# Nanobody substitutions at the surface of HicA

The nanobody in this series covers a patch of HicA where strands, loops and helices meet, offering both side chains to pack against and backbone groups for hydrogen bonding. HicA is the toxin of a toxin-antitoxin system from Pseudomonadota.

Target sequence: MPDFEKLLKKLDDLTTSANTSCNEFTNLLIALGFQIENCGSAGHKIARHPAVSLIEYPNYNCGHNKGEAVKRPYIKKLYKFVKQHEEVIKEYLQ

Starting nanobody: QLQLVESGGGLVQPGGSLRLSCEASGSLSGPDTVAWYRQAPGKQRELVAWILPRFPPDYADSVKGRFTISRDNAKNTVYLQMNSLRPEDTAIYYCAAFHRGWIVHDGHWGKGTPVTVSS

The two are predicted to dock like this:
């Protein structure tokens, strides 16, 4: 499995990408250990991390249409969350 | 396939206690996370508590201080001790187990055990 530093670098690169697919972003979060849950309206997802918190979790939206790019603010939000908790996420992945 | 069976539900008065059990058909050391969910009539299913091997268990705000999740690996069983029960805790309680990176829908789910908190 890619180590945490490589996964974090991929996530950072996505913060400036114009064409990140839902599958690409979701698979990266899964590799970082997030549990992904569909919630509410179409495209809305909750990303809970078992090492961090049951109640403090980011969300994101993949849009209503298949193939729609994930908006960069969501990617930046997830990047900030991973950076804020990087020690525990790194330990979880070991 | 790992199978999960919940038990211990029932009817209890407000302020009472129940202990739910989740027995697995195989080792619980494989899945990364074991969790309790609940679903009240007409409501969406909600996460109540979870337990994982190397990290502290965690709880929804609505149950913190009243519910305790614990694990007995020798018996392949996870428990939910529910104290100071309130009518709002009335629901079907489900046990679920997930390997790392699974989506919630695709986990191992039990069939549920009903809990009713009523005078």
């Amino acid at each position: 499995m890619p180590d945490f530093e490589k996964l974090l670098k991929k996530l950072d690169d996505l913060t400036t990408s114009a064409n990140t697919s839902c599958n690409e972003f979701t698979n990266l979060l899964i590799a970082l250990g997030f549990q992904i849950e569909n919630c509410g309206s179409a495209g809305h997802k909750i990303a809970r991390h078992p090492a961090v918190s049951l109640i403090e979790y980011p969300n994101y939206n993949c849009g209503h249409n298949k193939g729609e790019a994930v908006k960069r603010p969501y990617i930046k939000k997830l990047y900030k969350f991973v950076k804020q908790h990087e020690e525990v996420i790194k330990e979880y992945l070991q | 396939q790992l199978q999960l069976v919940e038990s211990g539900g029932g009817l209890v008065q407000p302020g009472g206690s129940l202990r739910l059990s989740c027995e697995a058909s195989g080792s619980l050391s494989g899945p990364d996370t074991v969790a309790w969910y609940r679903q009240a009539p007409g409501k969406q299913r909600e996460l109540v508590a979870w337990i994982l091997p190397r990290f502290p268990p965690d709880y929804a705000d609505s149950v913190k201080g009243r519910f305790t999740i614990s694990r007995d690996n020798a018996k392949n069983t996870v428990y939910l001790q529910m104290n100071s029960l309130r009518p709002e805790d009335t629901a079907i309680y489900y046990c679920a187990a997930f390997h790392r990176g699974w989506i919630v829908h695709d986990g191992h789910w039990g069939k549920g055990t009903p809990v009713t908190v009523s005078s």

All structures and binding effects here are computed, not measured. Each variant is made from and compared with the reference, the best design so far. Residues belong to the nanobody unless marked as HicA's or the target's.

## F98W+I103E

In CDR3, F98 grazes target Q35, and I103 grazes target I30 and I36. True or false: F98W+I103E would cost the nanobody some binding.

True, predicted binding falls sharply, and no reliable pose emerges. A charge beside target isoleucines may be costly, though the larger ring could also be responsible.

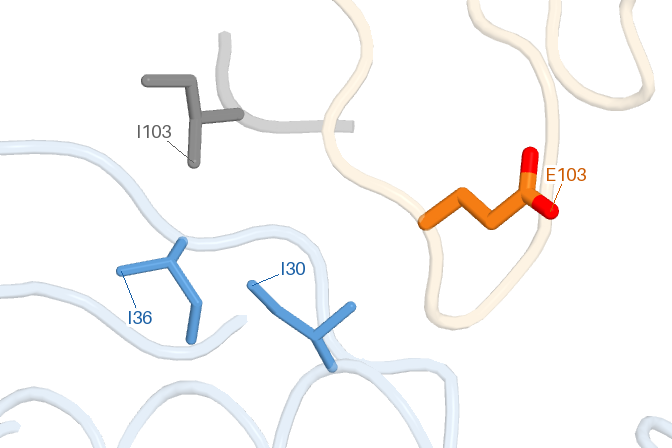
I103E laid onto the reference pose near target I30 and I36, with the old side chain gray, the new one orange and target residues blue. Each close-up shows one of several predicted models, with close polar atoms joined by dashes; some don't hold up in repeat predictions, and the text doesn't count them.

## T33K+V104R

T33 in CDR1 hydrogen-bonds to target Q35. V104 in CDR3 pairs backbones with target I36 and rests against target E37. Does T33K+V104R make the binder less effective?

Yes, it is predicted to be far less effective, with no dependable placement. Either long, charged side chain may fit poorly where a compact one sat.

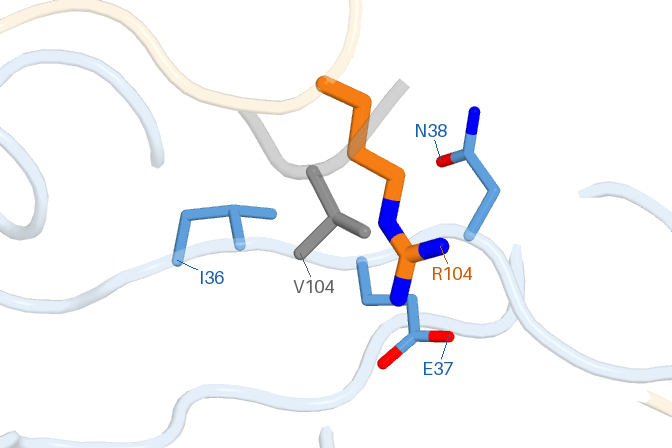
V104R laid onto the reference pose, with target I36, E37 and N38.

## R100L+V104I

R100 in CDR3 lies against target Y92 and L93 and hydrogen-bonds to their backbone, while V104 meets target I36 and E37. Would you expect R100L+V104I to help engagement?

No, it should greatly hinder it, and the pose becomes uncertain. Leucine cannot supply arginine's side-chain hydrogen bonds, a plausible cause that is not separated from V104I.

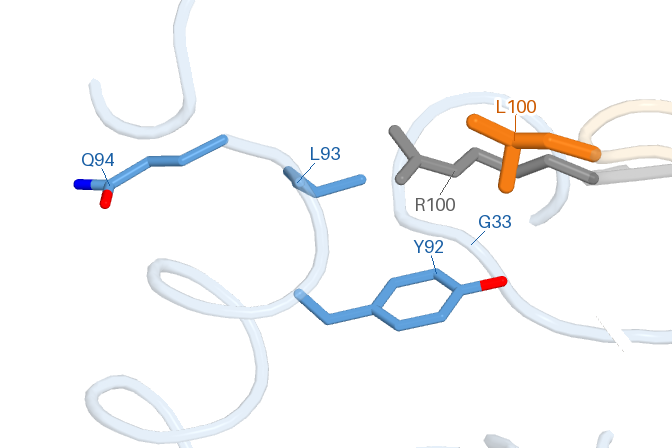
R100L laid onto the reference pose, with target G33, Y92, L93 and Q94.

## D32S+I103A

D32 in CDR1 touches and hydrogen-bonds to target Y92, and I103 brushes target I30 and I36. True or false: D32S+I103A would weaken binding.

True, the computed loss is large, and no convincing complex forms. Both side chains shrink, so either may fall short of its partners.

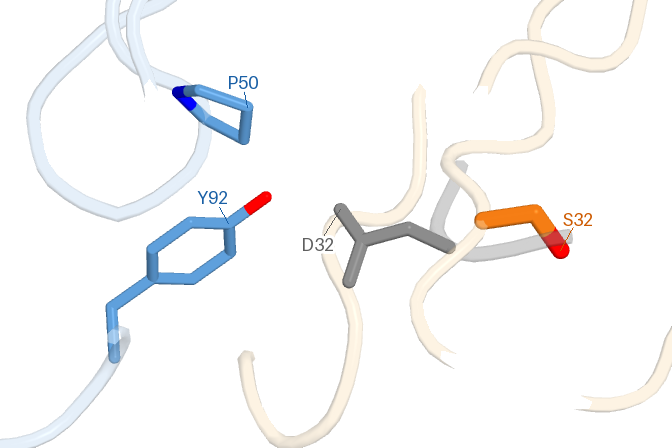
D32S laid onto the reference pose, with target P50 and Y92.

## D32W+V104K

D32 bonds to target Y92, and V104 lies along target I36 and E37. Does D32W+V104K render the binder less effective?

Yes, much less in the prediction, which settles on no pose. Lysine might seem suited to target E37, but any attraction may be outweighed by poor fit at either position.

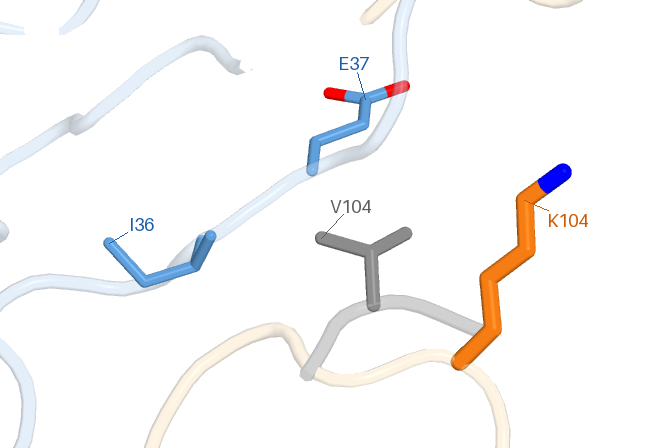
V104K laid onto the reference pose, with target I36 and E37.

## F98K+R100N

F98 lightly contacts target Q35, while R100 holds target Y92 and L93. Should F98K+R100N help the nanobody engage HicA?

No, predicted engagement is far poorer, with no trustworthy pose. Asparagine may lack arginine's reach, and losing the aromatic ring could also matter.

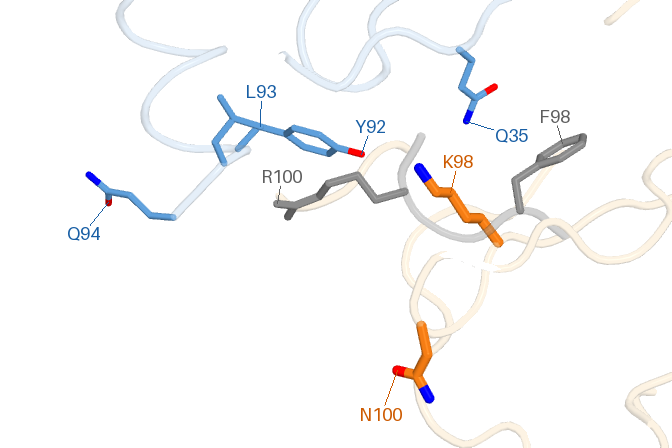
F98K+R100N laid onto the reference pose, with target Q35, Y92, L93 and Q94.

## I103P

I103 only just reaches target I30 and I36. True or false: I103P would sacrifice binding.

True, modelled binding drops steeply, and the placement is unreliable. Proline restricts the backbone and lacks an amide hydrogen, so it probably disturbs the pairing of neighbouring V104 with target I36.

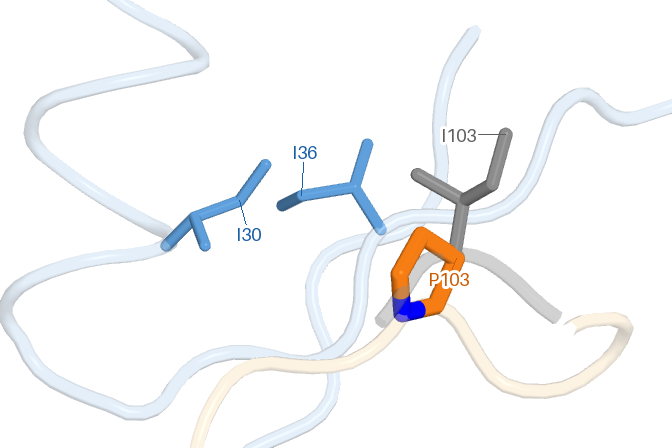
I103P with target I30 and I36.

## H105E

H105 in CDR3 has no lasting contact with HicA. Does H105E make the binder less effective?

No, it is predicted to be more effective. E105 packs against target N38 and hydrogen-bonds to its backbone, although R100 stops packing against target L93. A carboxylate is a good acceptor for a backbone amide, and this added anchor probably explains the gain. The variant replaces the starting design as the reference.

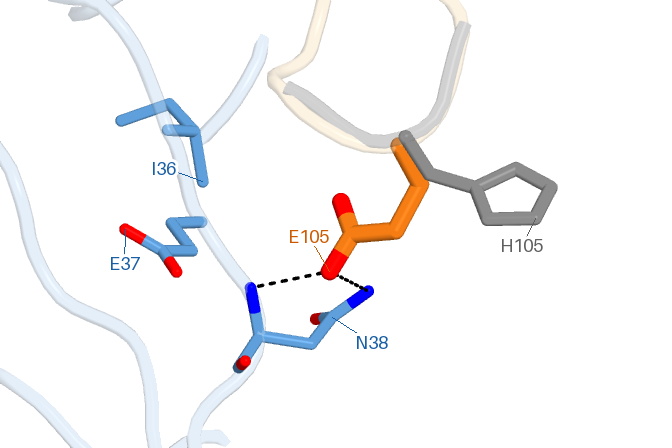
H105E with target I36, E37 and N38.

## R54Y+R100K

In this reference, R54 in CDR2 and R100 both hydrogen-bond to the backbone of target Y92, against which R100 also packs. Would you expect R54Y+R100K to aid engagement?

No, it should hinder it severely, and no clear pose remains. Lysine keeps the charge at 100, but neither replacement has arginine's broad array of hydrogen-bond donors, which may matter at either site.

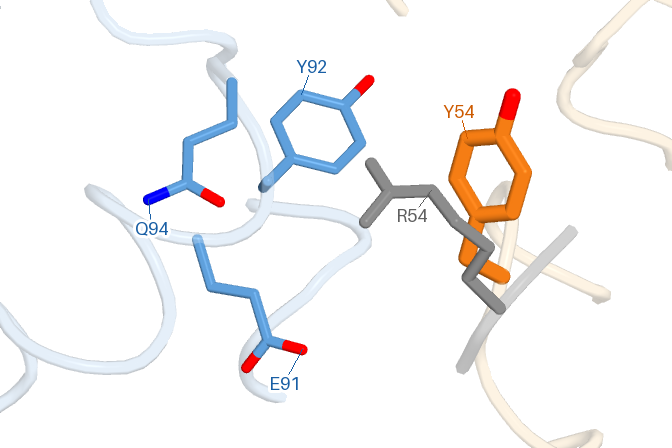
R54Y laid onto the reference pose, with target E91, Y92 and Q94.

## E105L

E105 touches target N38 and bonds to its backbone. True or false: E105L would cost some binding.

True, much of the predicted binding goes, along with any dependable pose. Leucine's side chain cannot accept a hydrogen bond. Since histidine also ranks below glutamate, the carboxylate seems to be what counts.

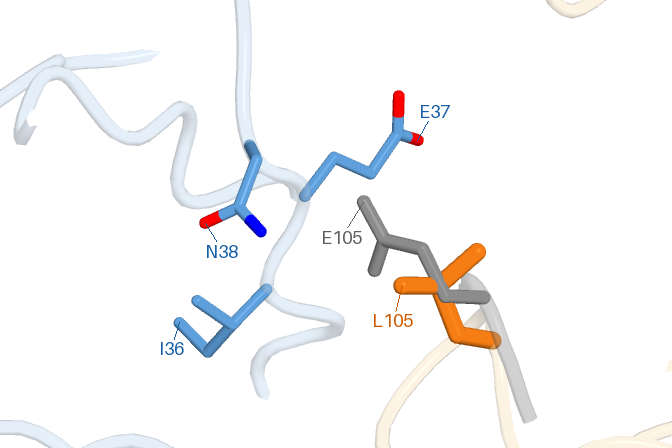
E105L with target I36, E37 and N38.

## G30S+L52A

G30 in CDR1 makes no consistent contact, while L52 in CDR2 sits against target P50 and Y92. Does G30S+L52A leave the binder less effective?

No, computed binding improves. S30 still has no regular partner, and A52 only skims target P50 and Y92. Elsewhere, F98 packs against target Q35, the H99 backbone bonds to that glutamine, and R100 regains its packing against target L93. T33 and R100 lose their bonds to target Q35 and Y92 respectively, and W50 leaves target S53.

A smaller residue at 52 may let the nanobody settle differently, though S30 could contribute. Both substitutions carry forward.

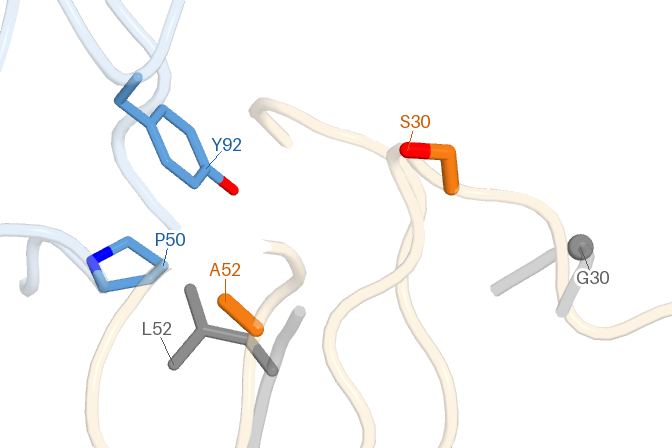
G30S+L52A with target P50 and Y92.

## A52F

A52 makes only glancing contact with target P50 and Y92. Would you expect A52F to help?

No, engagement is predicted to suffer greatly, even though F52 packs against target P50 and R100 recovers its bond to the target Y92 backbone. These contacts do not explain the loss, but the ring may be too bulky for good seating. A52 stays.

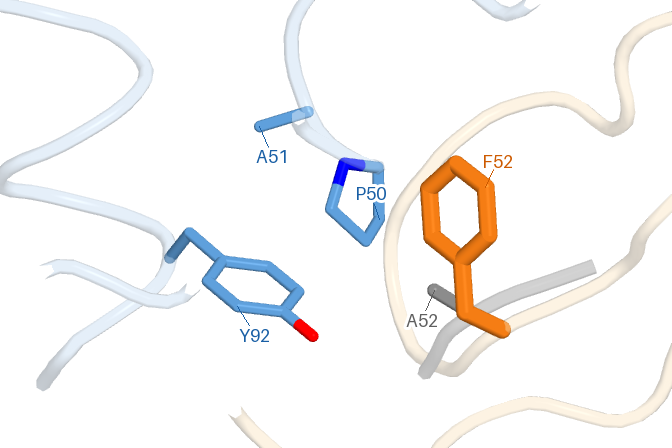
A52F with target P50, A51 and Y92.

## W102T

W102 in CDR3 pairs its backbone with those of target F34 and I36. True or false: W102T would reduce binding.

False, it gains predicted binding. T102 keeps the pairing and packs against target Q35. T33 and W50 also engage that glutamine as H99 releases it, W50 returns to target S53, and E105 loses contact with the like-charged target E37. A small polar residue probably fits beside target Q35 better than tryptophan does. This variant becomes the reference.

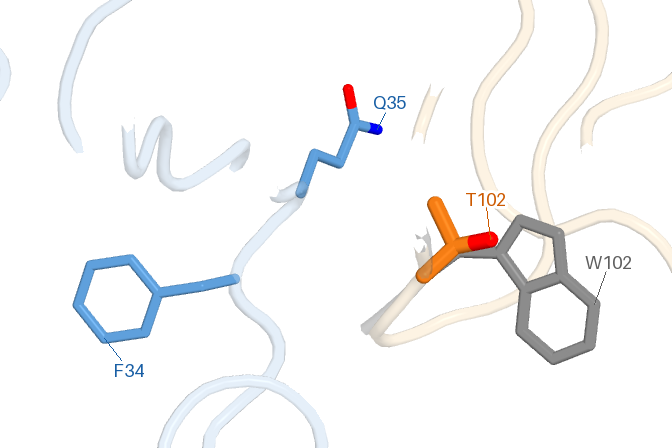
W102T with target F34 and Q35.

## G101L

G101 in CDR3 lightly touches target I30, G33 and F34. Does G101L make the binder less effective?

Yes, far less by prediction. L101 packs against target M1 and I30, and R100 against target G33, but D32 loses target Y92 and T33 its bond to target Q35. Adding a side chain may push CDR1 away or strain a turn suited to glycine.

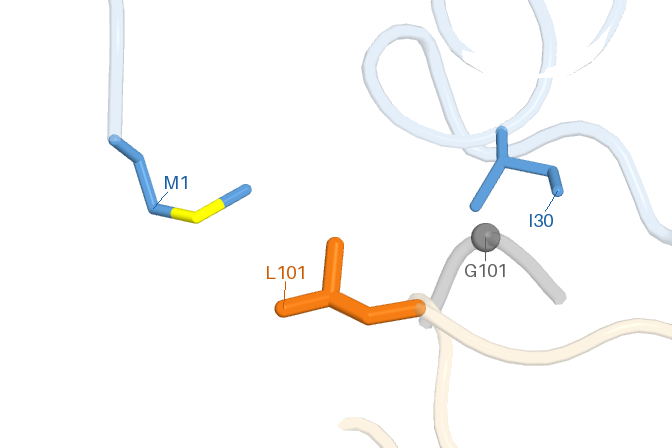
G101L with target M1 and I30, the reference laid onto the variant's pose.

## F55V+T102S

F55 in CDR2 rests on target A51, E91 and Y92. T102 pairs with target F34 and I36 and touches target Q35. Should F55V+T102S help engagement?

Yes, it is expected to help. V55 keeps only target A51, while S102 retains the backbone pairing and hydrogen-bonds to target Q35. H99 regains target Q35 and E105 regains target E37, whereas D32 loses target Y92 and T33 its bond to target Q35.

Serine's new bond may contribute, but neither substitution is tested alone. Both enter the reference.

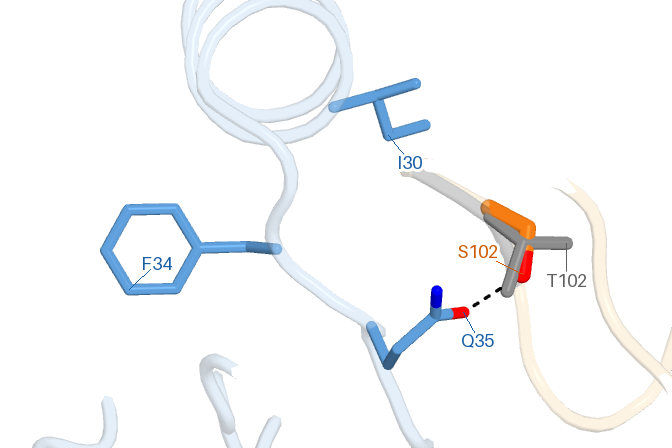
T102S with target I30, F34 and Q35.

## R54W+V104N

R54 now bonds to the backbone of target E91, Y92 and Q94. V104 packs along target Q35, I36 and E37, pairing backbones with the isoleucine. True or false: R54W+V104N would cost binding.

True, the predicted loss is large. W54 merely brushes target Y92. N104 keeps the pairing but packs only against target E37, while E105 leaves that glutamate and shifts its bond from the backbone of target N38 to the side chain. Losing the arginine's bonds or the valine's packing could account for the drop.

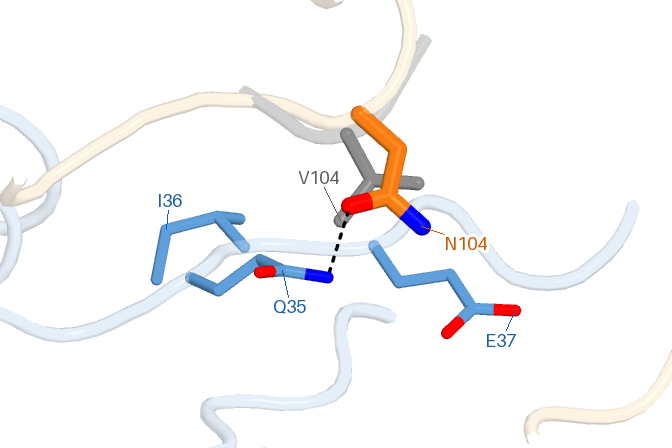
V104N with target Q35, I36 and E37.

## R100Y+E105H

R100 packs against target Y92 and L93 and bonds to their backbone. E105 touches target N38, bonds to its backbone and lies against the like-charged target E37. Does R100Y+E105H render the binder less effective?

Yes, modelled binding is far weaker. Y100 still touches target Y92 but bonds to the target A31 backbone instead, and H105 finds no stable partner. The lost anchors probably outweigh any relief of charge repulsion.

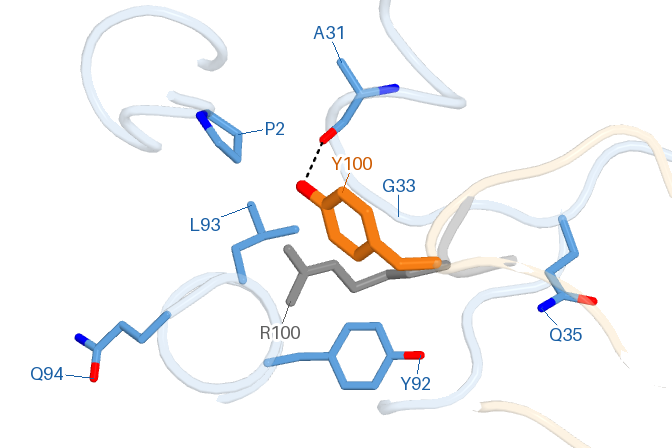
R100Y with target residues including A31, Y92 and L93.

## What HicA wants from a binder

The best design is G30S+L52A+F55V+W102S+H105E, predicted to bind far better than the start.

Final nanobody: QLQLVESGGGLVQPGGSLRLSCEASGSLSSPDTVAWYRQAPGKQRELVAWIAPRVPPDYADSVKGRFTISRDNAKNTVYLQMNSLRPEDTAIYYCAAFHRGSIVEDGHWGKGTPVTVSS

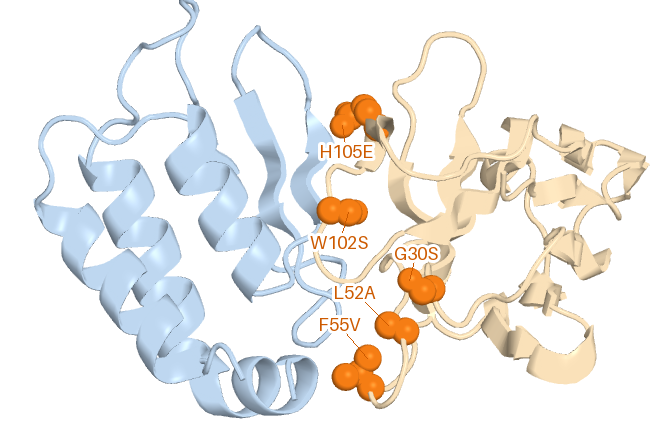
The final complex, with HicA pale blue, the nanobody pale orange and side chains that differ from the start as orange spheres.

The predictions favor a CDR3 that pairs its backbone with target F34 and I36. They prefer glycine at 101, a small hydroxyl-bearing residue at 102 beside target Q35, and glutamate at 105 to reach the target N38 backbone. Hydrophobic I103 and V104 pack along this stretch, and F98 meets target Q35.

Arginines at 54 and 100 bond to the backbone at HicA's C terminus and appear worth keeping, although they, like F98 and V104, are replaced only alongside other substitutions. Small side chains seem to suit 52 and 55. The unvaried L47, W50, D58 and D61 cover the target region from R48 to I55, and framework R45 forms a salt bridge with target E37.

The predictions most clearly disfavor phenylalanine at 52, leucine at 101 or 105, and proline at 103. With less certainty, they also argue against introducing charge at 98, 103 or 104.